# Nanobody substitutions against a Pseudomonas DNA-binding protein

The site on this Pseudomonas DNA-binding protein posed a problem of mixed chemistry. Leucines and aromatic rings lay along a helical face and beside a loop, interspersed with acidic, basic and amide side chains. A binder had to cover the nonpolar surface while leaving the polar groups either water or a partner.

Target sequence: MSKKITYEELMGLIAEAAVNHQQAETQRNSLRRELNALYKTYFTAYGHPYPNEPRKRIDPEDERFSGVLRFTDAAFQRWLAARYLTTSTKRKMRTLIQRLERSL

Starting nanobody: QVQLVESGGGMVQPGGSLRLSCAASGFIFRNYVMSWVRRAPGKGPEWVSYISILGSSTLYADSVKGRFTISRDNAKNTLYLQMNSLKPEDTALYYCARQAPYYPDDYYWGQGTQVTVSS

Computed backbone of the complex, before any changes:
Amino acid sequence: MSKKITYEELMGLIAEAAVNHQQAETQRNSLRRELNALYKTYFTAYGHPYPNEPRKRIDPEDERFSGVLRFTDAAFQRWLAARYLTTSTKRKMRTLIQRLERSL
Amino acid sequence: QVQLVESGGGMVQPGGSLRLSCAASGFIFRNYVMSWVRRAPGKGPEWVSYISILGSSTLYADSVKGRFTISRDNAKNTLYLQMNSLKPEDTALYYCARQAPYYPDDYYWGQGTQVTVSS
């Protein structure tokens, strides 16, 4: 048989890309929830710097938040990496779908 | 006043190296994620690299992985990009960017430094 990609092979690649994108999206959302929980954990353990304003936006210009930012630095970076992977897997999936559309 | 001032760009032949610097002032540098973004002629912005607040975690675009190294010196309020094995497709205006933790779409950009890779 020719080495040219078949319709069935392209559909298989699309299915794999769709699963990879869904898994990346799920991981990104899970890591965001984990990050948010770590902020809450820190404030529960060490006290909120503004106890009368518990919903105050975390402000990097406010040195009273420097501790929680350092505490969550690694988790924030894991979430950013998952955010990048979600975007890249979505692009791959859309490129394969566009290839299918051009071949019909 | 927030300032990000990039330097270290220039012309270099393919395979060459450059080191970019970004001097930061007017904000608490050590509390922000820092990144490099580039804009090639006639193209939109392309993210290049991130570095965490502590400098312990880095992330690179696939197009530069293994060739570029991001680093920071929180005592000097300075961000760096070491660029090795440069290719013509790396030709772009390179921007230093400040990114708020928890709010990653909250960016502040410098004016950029031009990198040109040609024979």

All structures and outcomes here came from computed predictions, not from measurement. Residues are numbered sequentially along each chain, not by an antibody scheme. Each mutant was compared with the parent, the best design up to that point, and its substitutions were carried forward only where stated.

## 1. Positions 51 and 106

With glutamine in place of Ile51 and tyrosine in place of Asp106, the nanobody was predicted to bind far more weakly. Position 51 only grazed target Gln77 in either form, and the tyrosine lost the aspartate's marginal contact with target Arg57. These small changes did not explain so large an effect.

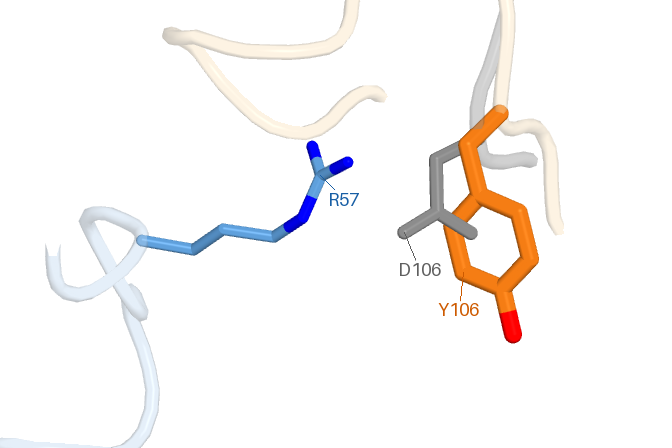
Tyrosine in place of binder Asp106 near target Arg57, with the old side chain gray, the new one orange and the target's residues blue. The close-ups each come from a single predicted structure, whose polar contacts are dashed; the text counts only contacts that most of the models share.

## 2. Positions 54 and 103

Aspartate in place of both Leu54 and Tyr103 was predicted to impair binding. In CDR2, Leu54 had rested against target Arg70 and Asp73, with a backbone hydrogen bond to the latter; its replacement set a negative charge beside that same aspartate. In CDR3, Asp103 lost the tyrosine's contact with target Arg57. Repulsion and lost packing may both have contributed.

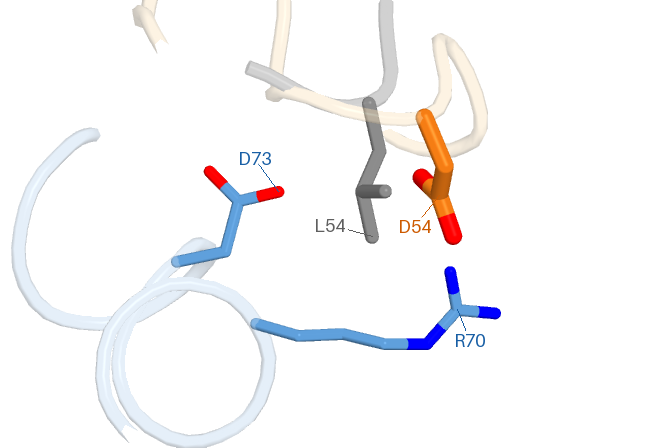
Aspartate in place of binder Leu54, with target Arg70 and Asp73.

## 3. Position 99

The modelled interface deteriorated with tryptophan in place of Gln99. This CDR3 glutamine had hardly reached target Leu80, whereas the indole packed against it. The added contact did not account for the result, though the bulky ring may have crowded the binder's own loops.

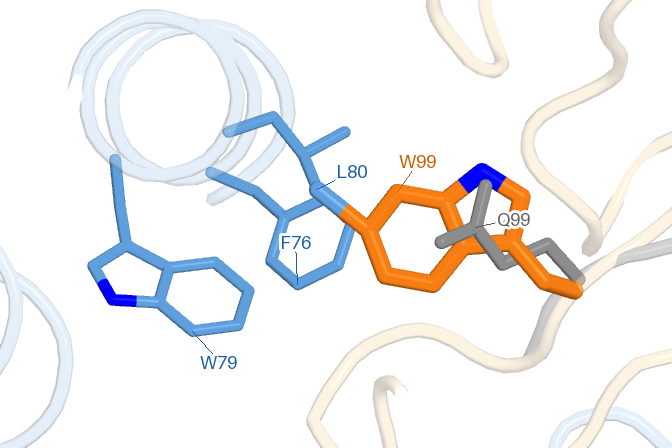
Tryptophan in place of binder Gln99, with target Phe76, Trp79 and Leu80.

## 4. Positions 33 and 50

A mutant with tyrosine in place of Val33 and tryptophan in place of Tyr50 was predicted to bind worse. In CDR1, Tyr33 stayed against target Phe76 and added a hydrogen bond to Asp73. In CDR2, Trp50 extended its contact from target Leu80 to Phe76 and Gln77. However, binder Ile53 lost its packing and backbone hydrogen bond with target Asp73, suggesting that the larger rings disturbed the seating of CDR2.

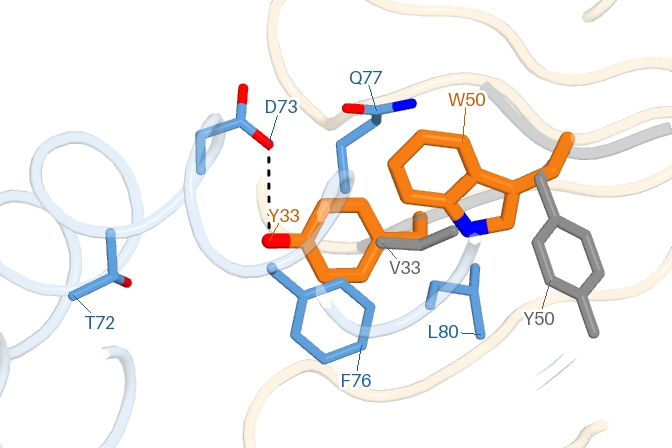
Tryptophan in place of binder Tyr50 and tyrosine in place of Val33, with target Asp73, Phe76, Gln77 and Leu80.

## 5. Positions 53 and 103

Leucine in place of Ile53, together with aspartate in place of Tyr103, was predicted to diminish binding. Leu53 preserved the CDR2 contacts with target Leu69 and Asp73, although its neighbour Leu54 stopped packing against Asp73. Binder Asp103 again failed to engage target Arg57, a plausible cause that this pairing could not isolate.

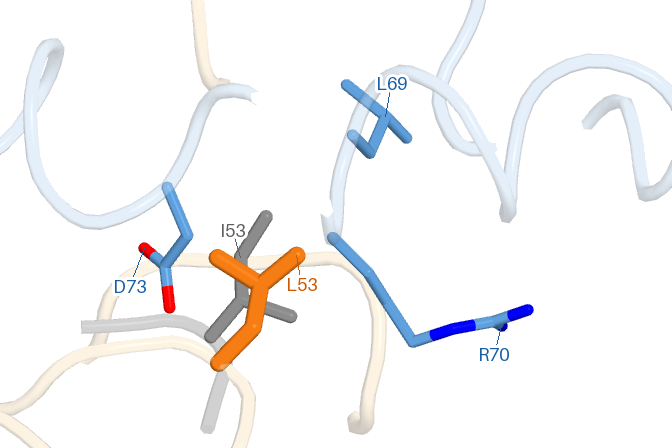
Leucine in place of binder Ile53, with target Leu69, Arg70 and Asp73.

## 6. Position 104

With serine in place of Pro104, the nanobody was predicted to bind more weakly. The CDR3 proline had lain against target Trp79 and Arg83, while serine only brushed Arg83. The ring probably supplied useful nonpolar surface and may also have stiffened the loop.

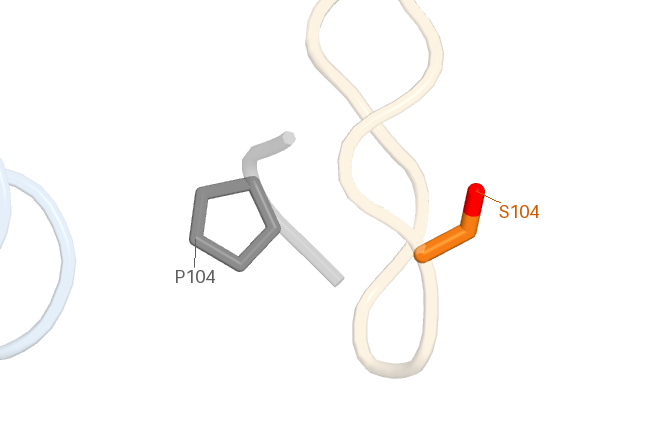
Serine in place of binder Pro104, with the old binder laid onto the new pose and no target residue close enough to draw.

## 7. Positions 52 and 101

Tryptophan in place of Ser52 and leucine in place of Pro101 were predicted to impair binding severely. Binder Ser52 had hydrogen-bonded to target Asp73 and touched Gln77, while binder Pro101 had nestled among target Pro60, Leu69 and Phe76. The mutant could not be placed reliably, so its contacts were unknown. Crowding by the indole was one possible explanation.

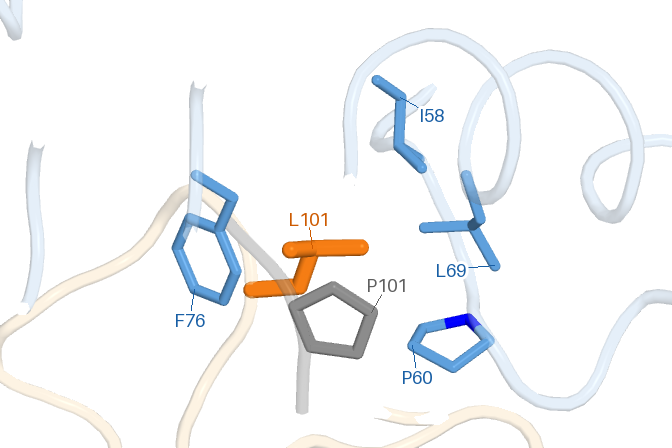
Leucine in place of binder Pro101, with target Ile58, Pro60, Leu69 and Phe76.

## 8. Positions 101 and 105

The mutant carrying tryptophan in place of Pro101 and glutamine in place of Asp105 was predicted to bind worse. Trp101 kept the proline's packing partners, but neutral Gln105 gave up the salt bridge to target Arg83. Binder Pro104 also lost contact with target Trp79. Either the missing charge or the added bulk could have unsettled CDR3.

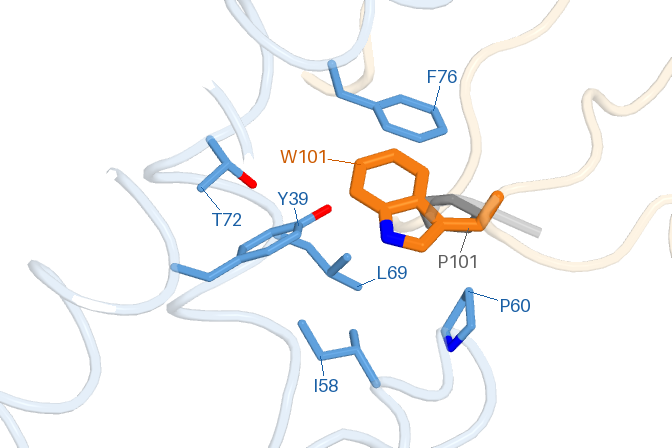
Tryptophan in place of binder Pro101, with target Tyr39, Pro60, Leu69 and Phe76.

## 9. Positions 32 and 103

With phenylalanine in place of Tyr32 and aspartate in place of Tyr103, the modelled interface deteriorated sharply. In CDR1, Phe32 still covered target Pro60 and Glu61 but lacked the hydroxyl that had bonded to Glu61. That glutamate also lost its bond to the backbone of binder Ile28, and binder Asp103 had no stable partner. A new salt bridge from binder Arg98 to target Glu61 apparently did not compensate.

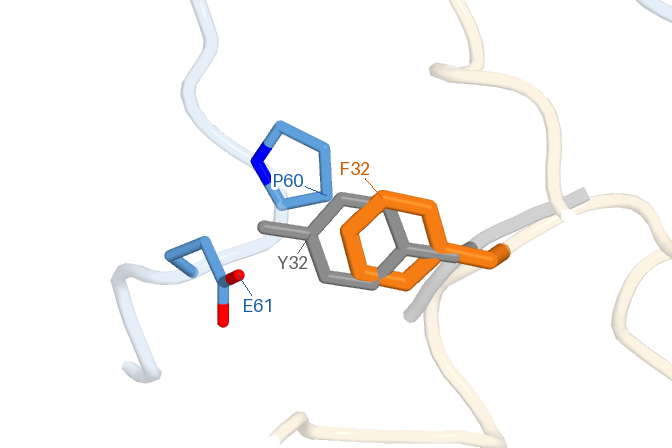
Phenylalanine in place of binder Tyr32, with target Pro60 and Glu61.

## 10. Position 101

Arginine in place of Pro101 was predicted to diminish binding. It retained the proline's packing and added hydrogen bonds to target Tyr39 and Thr72, while binder Tyr102 shifted from target Tyr39 toward Arg57 and Ile58. Burying a charge in this largely nonpolar patch may have cost more than the bonds returned.

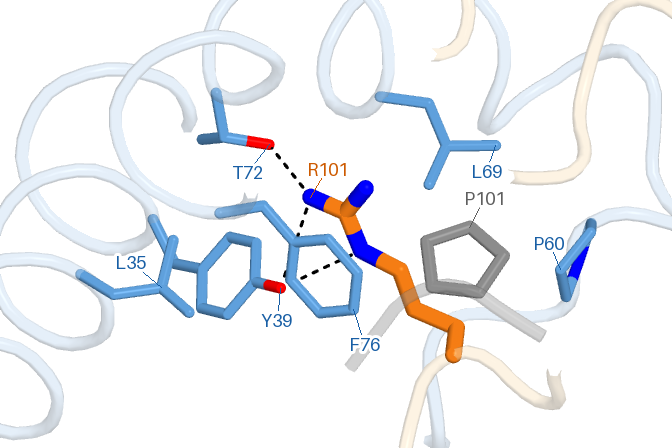
Arginine in place of binder Pro101, with target Tyr39, Pro60, Leu69, Thr72 and Phe76.

## 11. Position 59

Aspartate in place of Leu59 gave a mutant predicted to bind much worse. The CDR2 leucine had touched target Ala81, whereas aspartate made no lasting contact, and binder Ile53 came away from target Leu69. A short, strongly hydrated carboxylate was probably a poor match for this nonpolar spot.

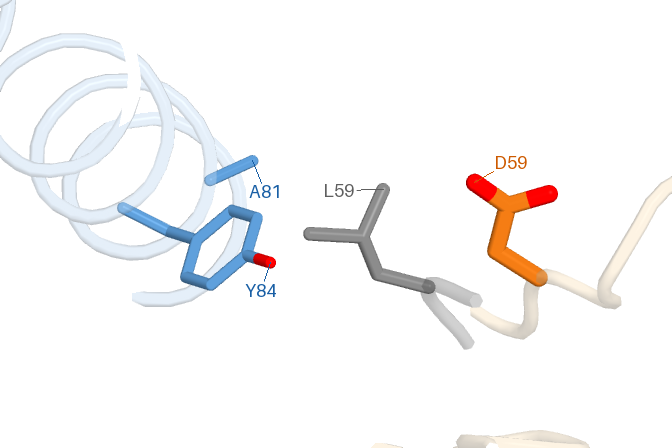
Aspartate in place of binder Leu59, with target Ala81 and Tyr84.

## 12. Positions 28 and 105

Leucine in place of Ile28 and glutamate in place of Asp105 left predicted binding essentially unchanged. Binder Leu28 kept the backbone hydrogen bond to target Glu61 and the packing against Glu61 and Glu63. Binder Glu105 maintained the salt bridge to target Arg83. Both positions seemed to accept similar chemistry in a different shape, and the parent was retained.

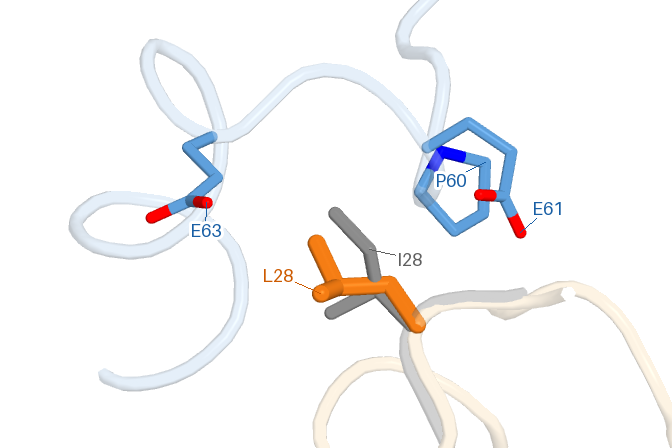
Leucine in place of binder Ile28, with target Pro60, Glu61 and Glu63.

## 13. Positions 52 and 101

With glycine in place of Ser52 and glutamine in place of Pro101, the nanobody was predicted to bind more tightly, and it became the parent. Gln101 stayed against target Leu69 and Phe76 while hydrogen-bonding to Tyr39, Thr72 and the Leu69 backbone. It reached the polar partners that arginine had found, plausibly without the cost of burying a charge.

Gly52 gave up the serine's hydrogen bond to target Asp73, but new bonds joined binder Trp47 to target Tyr84 and the backbone of binder Thr58 to target Gln77. Removing the side chain may have let CDR2 settle differently. Neither substitution was tested alone, so the credit belonged to the pair.

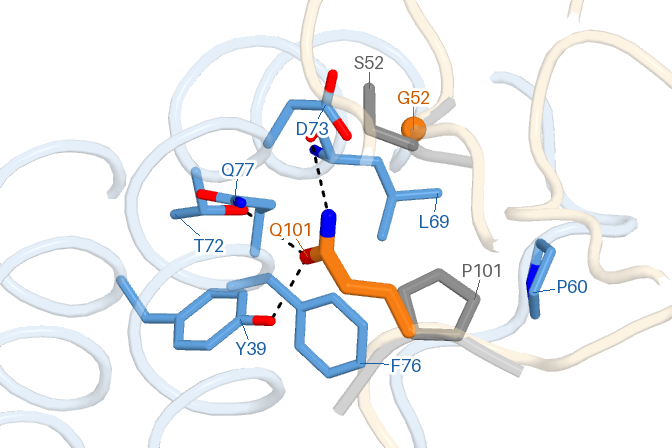
Glutamine in place of binder Pro101 and glycine in place of Ser52, with target Tyr39, Leu69, Thr72, Asp73 and Phe76.

## 14. Positions 31 and 53

Methionine in place of Asn31 and arginine in place of Ile53 were predicted to diminish binding greatly. In CDR1, Met31 still touched target Pro60 but lost the asparagine's hydrogen bonds to that residue's backbone and to target Ser66. Binder Arg53 traded the isoleucine's packing and backbone bond for a salt bridge with target Asp73. The pose shifted, and binder Arg30 lost its salt bridge to target Glu63, suggesting a disruption well beyond the substituted residues.

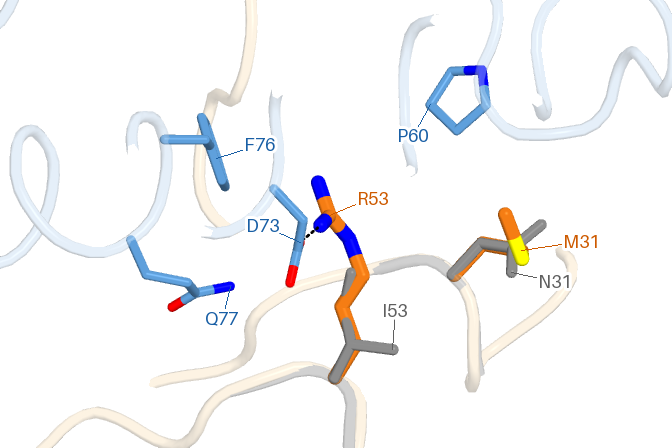
Arginine in place of binder Ile53 and methionine in place of Asn31, with the old binder laid onto the new pose beside target Pro60, Asp73, Phe76 and Gln77.

## 15. Position 57

The modelled interface improved with asparagine in place of Ser57, and this mutant became the parent. The CDR2 serine had contacted only target Gln77. Asparagine kept that contact, reached target Ala74 and hydrogen-bonded to Asp73. Its longer amide plausibly restored a donor that the carboxylate had lost with binder Ser52.

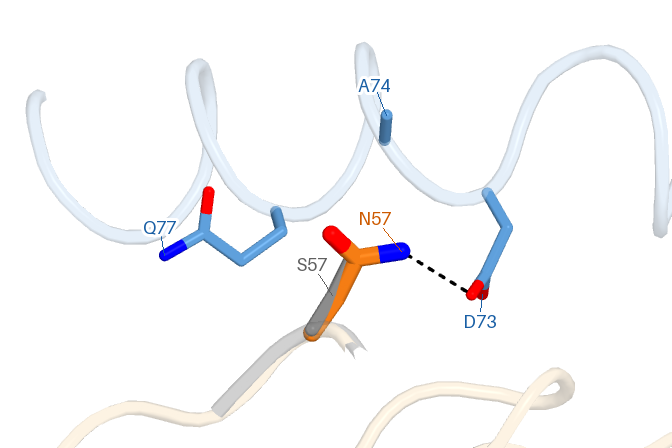
Asparagine in place of binder Ser57, with target Asp73, Ala74 and Gln77.

## 16. Position 31

With isoleucine in place of Asn31, the nanobody was predicted to bind far worse. No trustworthy arrangement of the complex emerged, so new contacts could not be assigned. Like methionine, isoleucine could not reproduce the amide's hydrogen bonds to target Ser66 and the Pro60 backbone, which probably helped position CDR1.

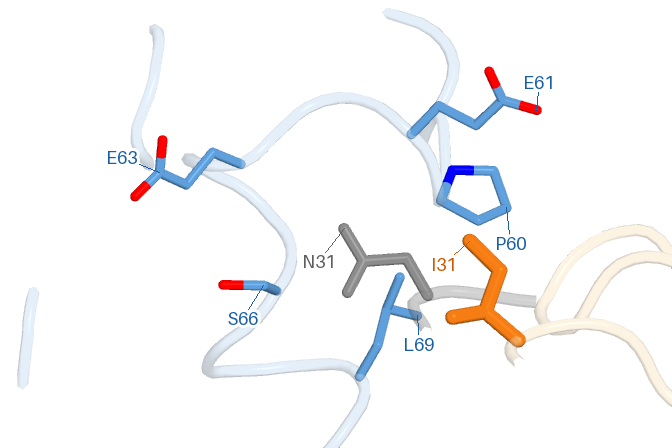
Isoleucine in place of binder Asn31, with target Pro60, Ser66 and Leu69.

## 17. Positions 30 and 53

Serine in place of Arg30, combined with leucine in place of Ile53, was predicted to impair binding. Binder Ser30 lost the salt bridge to target Glu63 and merely skimmed Arg70. Binder Leu53 kept the isoleucine's contacts and added packing against target Arg70 and Asp73, but binder Leu54 lost its hold on Asp73. The missing charge was a likely contributor, though both mutants containing Leu53 also disturbed its neighbour.

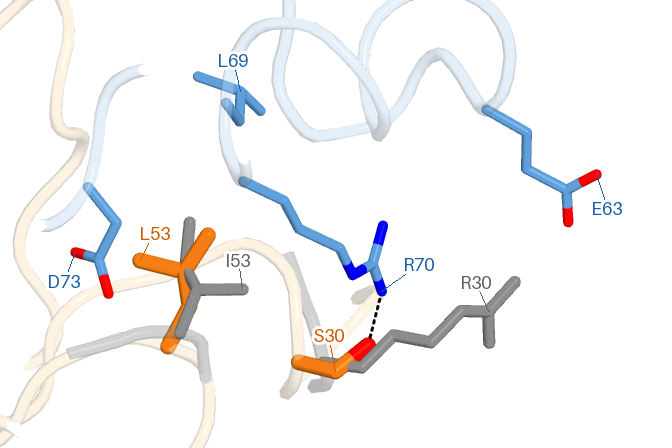
Leucine in place of binder Ile53 and serine in place of Arg30, with target Glu63, Leu69, Arg70 and Asp73.

## 18. Position 59

Lysine in place of Leu59 produced a mutant predicted to bind much more weakly. In this parent, the leucine lay against target Gln77, Leu80, Ala81 and Tyr84. Lysine scarcely reached Ala81, and binder Trp47 lost its bond to target Tyr84. Together with the aspartate result, this suggested that the patch favored a hydrophobic side chain over either charge.

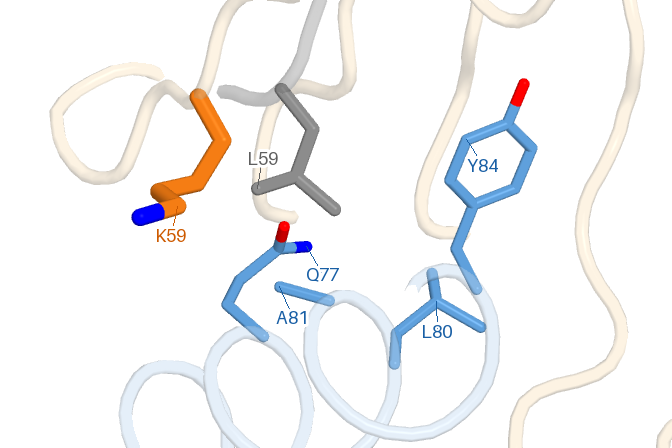
Lysine in place of binder Leu59, with target Gln77, Leu80, Ala81 and Tyr84.

## The resulting design and the target's preferences

The best design was mutant 15, predicted to bind better than the starting nanobody and modelled with confidence. It carried glycine in place of Ser52, asparagine in place of Ser57 and glutamine in place of Pro101.

Final sequence: QVQLVESGGGMVQPGGSLRLSCAASGFIFRNYVMSWVRRAPGKGPEWVSYIGILGSNTLYADSVKGRFTISRDNAKNTLYLQMNSLKPEDTALYYCARQAQYYPDDYYWGQGTQVTVSS

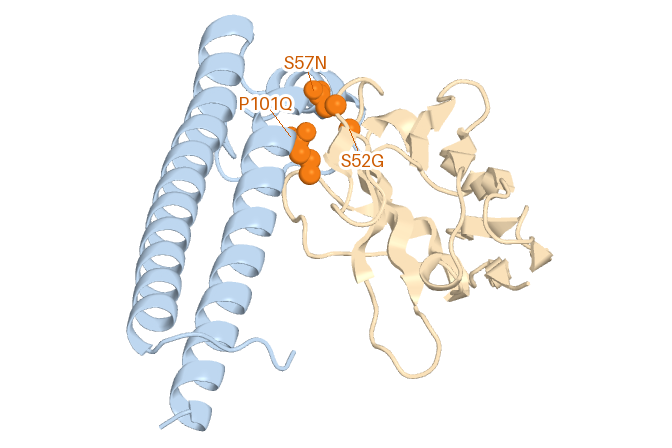
The whole final complex, with the target pale blue, the binder pale orange and the side chains that differ from the start as orange spheres.

Along the target's helical face, the predictions favored hydrophobic leucine at binder position 59 and proline at 104. Around target Asp73, they favored neutral hydrogen-bond donors: the binder backbone at 53 and 54, and asparagine at 57. Glutamine at 101, paired with glycine at 52, combined packing against target Leu69 and Phe76 with bonds to Tyr39 and Thr72.

Near the target's loop, the predictions favored asparagine at binder position 31. Less direct evidence from paired substitutions supported tyrosines at 32 and 103, arginine at 30 opposite target Glu63, and either acidic residue at 105 opposite target Arg83.

The predictions disfavored charge at binder position 59, arginine at 101, tryptophan at 99 and nonpolar residues at 31. Pairs that put aspartate at 54 or 103, or larger aromatic side chains at 33, 50 or 52, also fared poorly. Overall, they favored modest, neutral side chains that added hydrogen bonds while leaving the hydrophobic packing largely intact.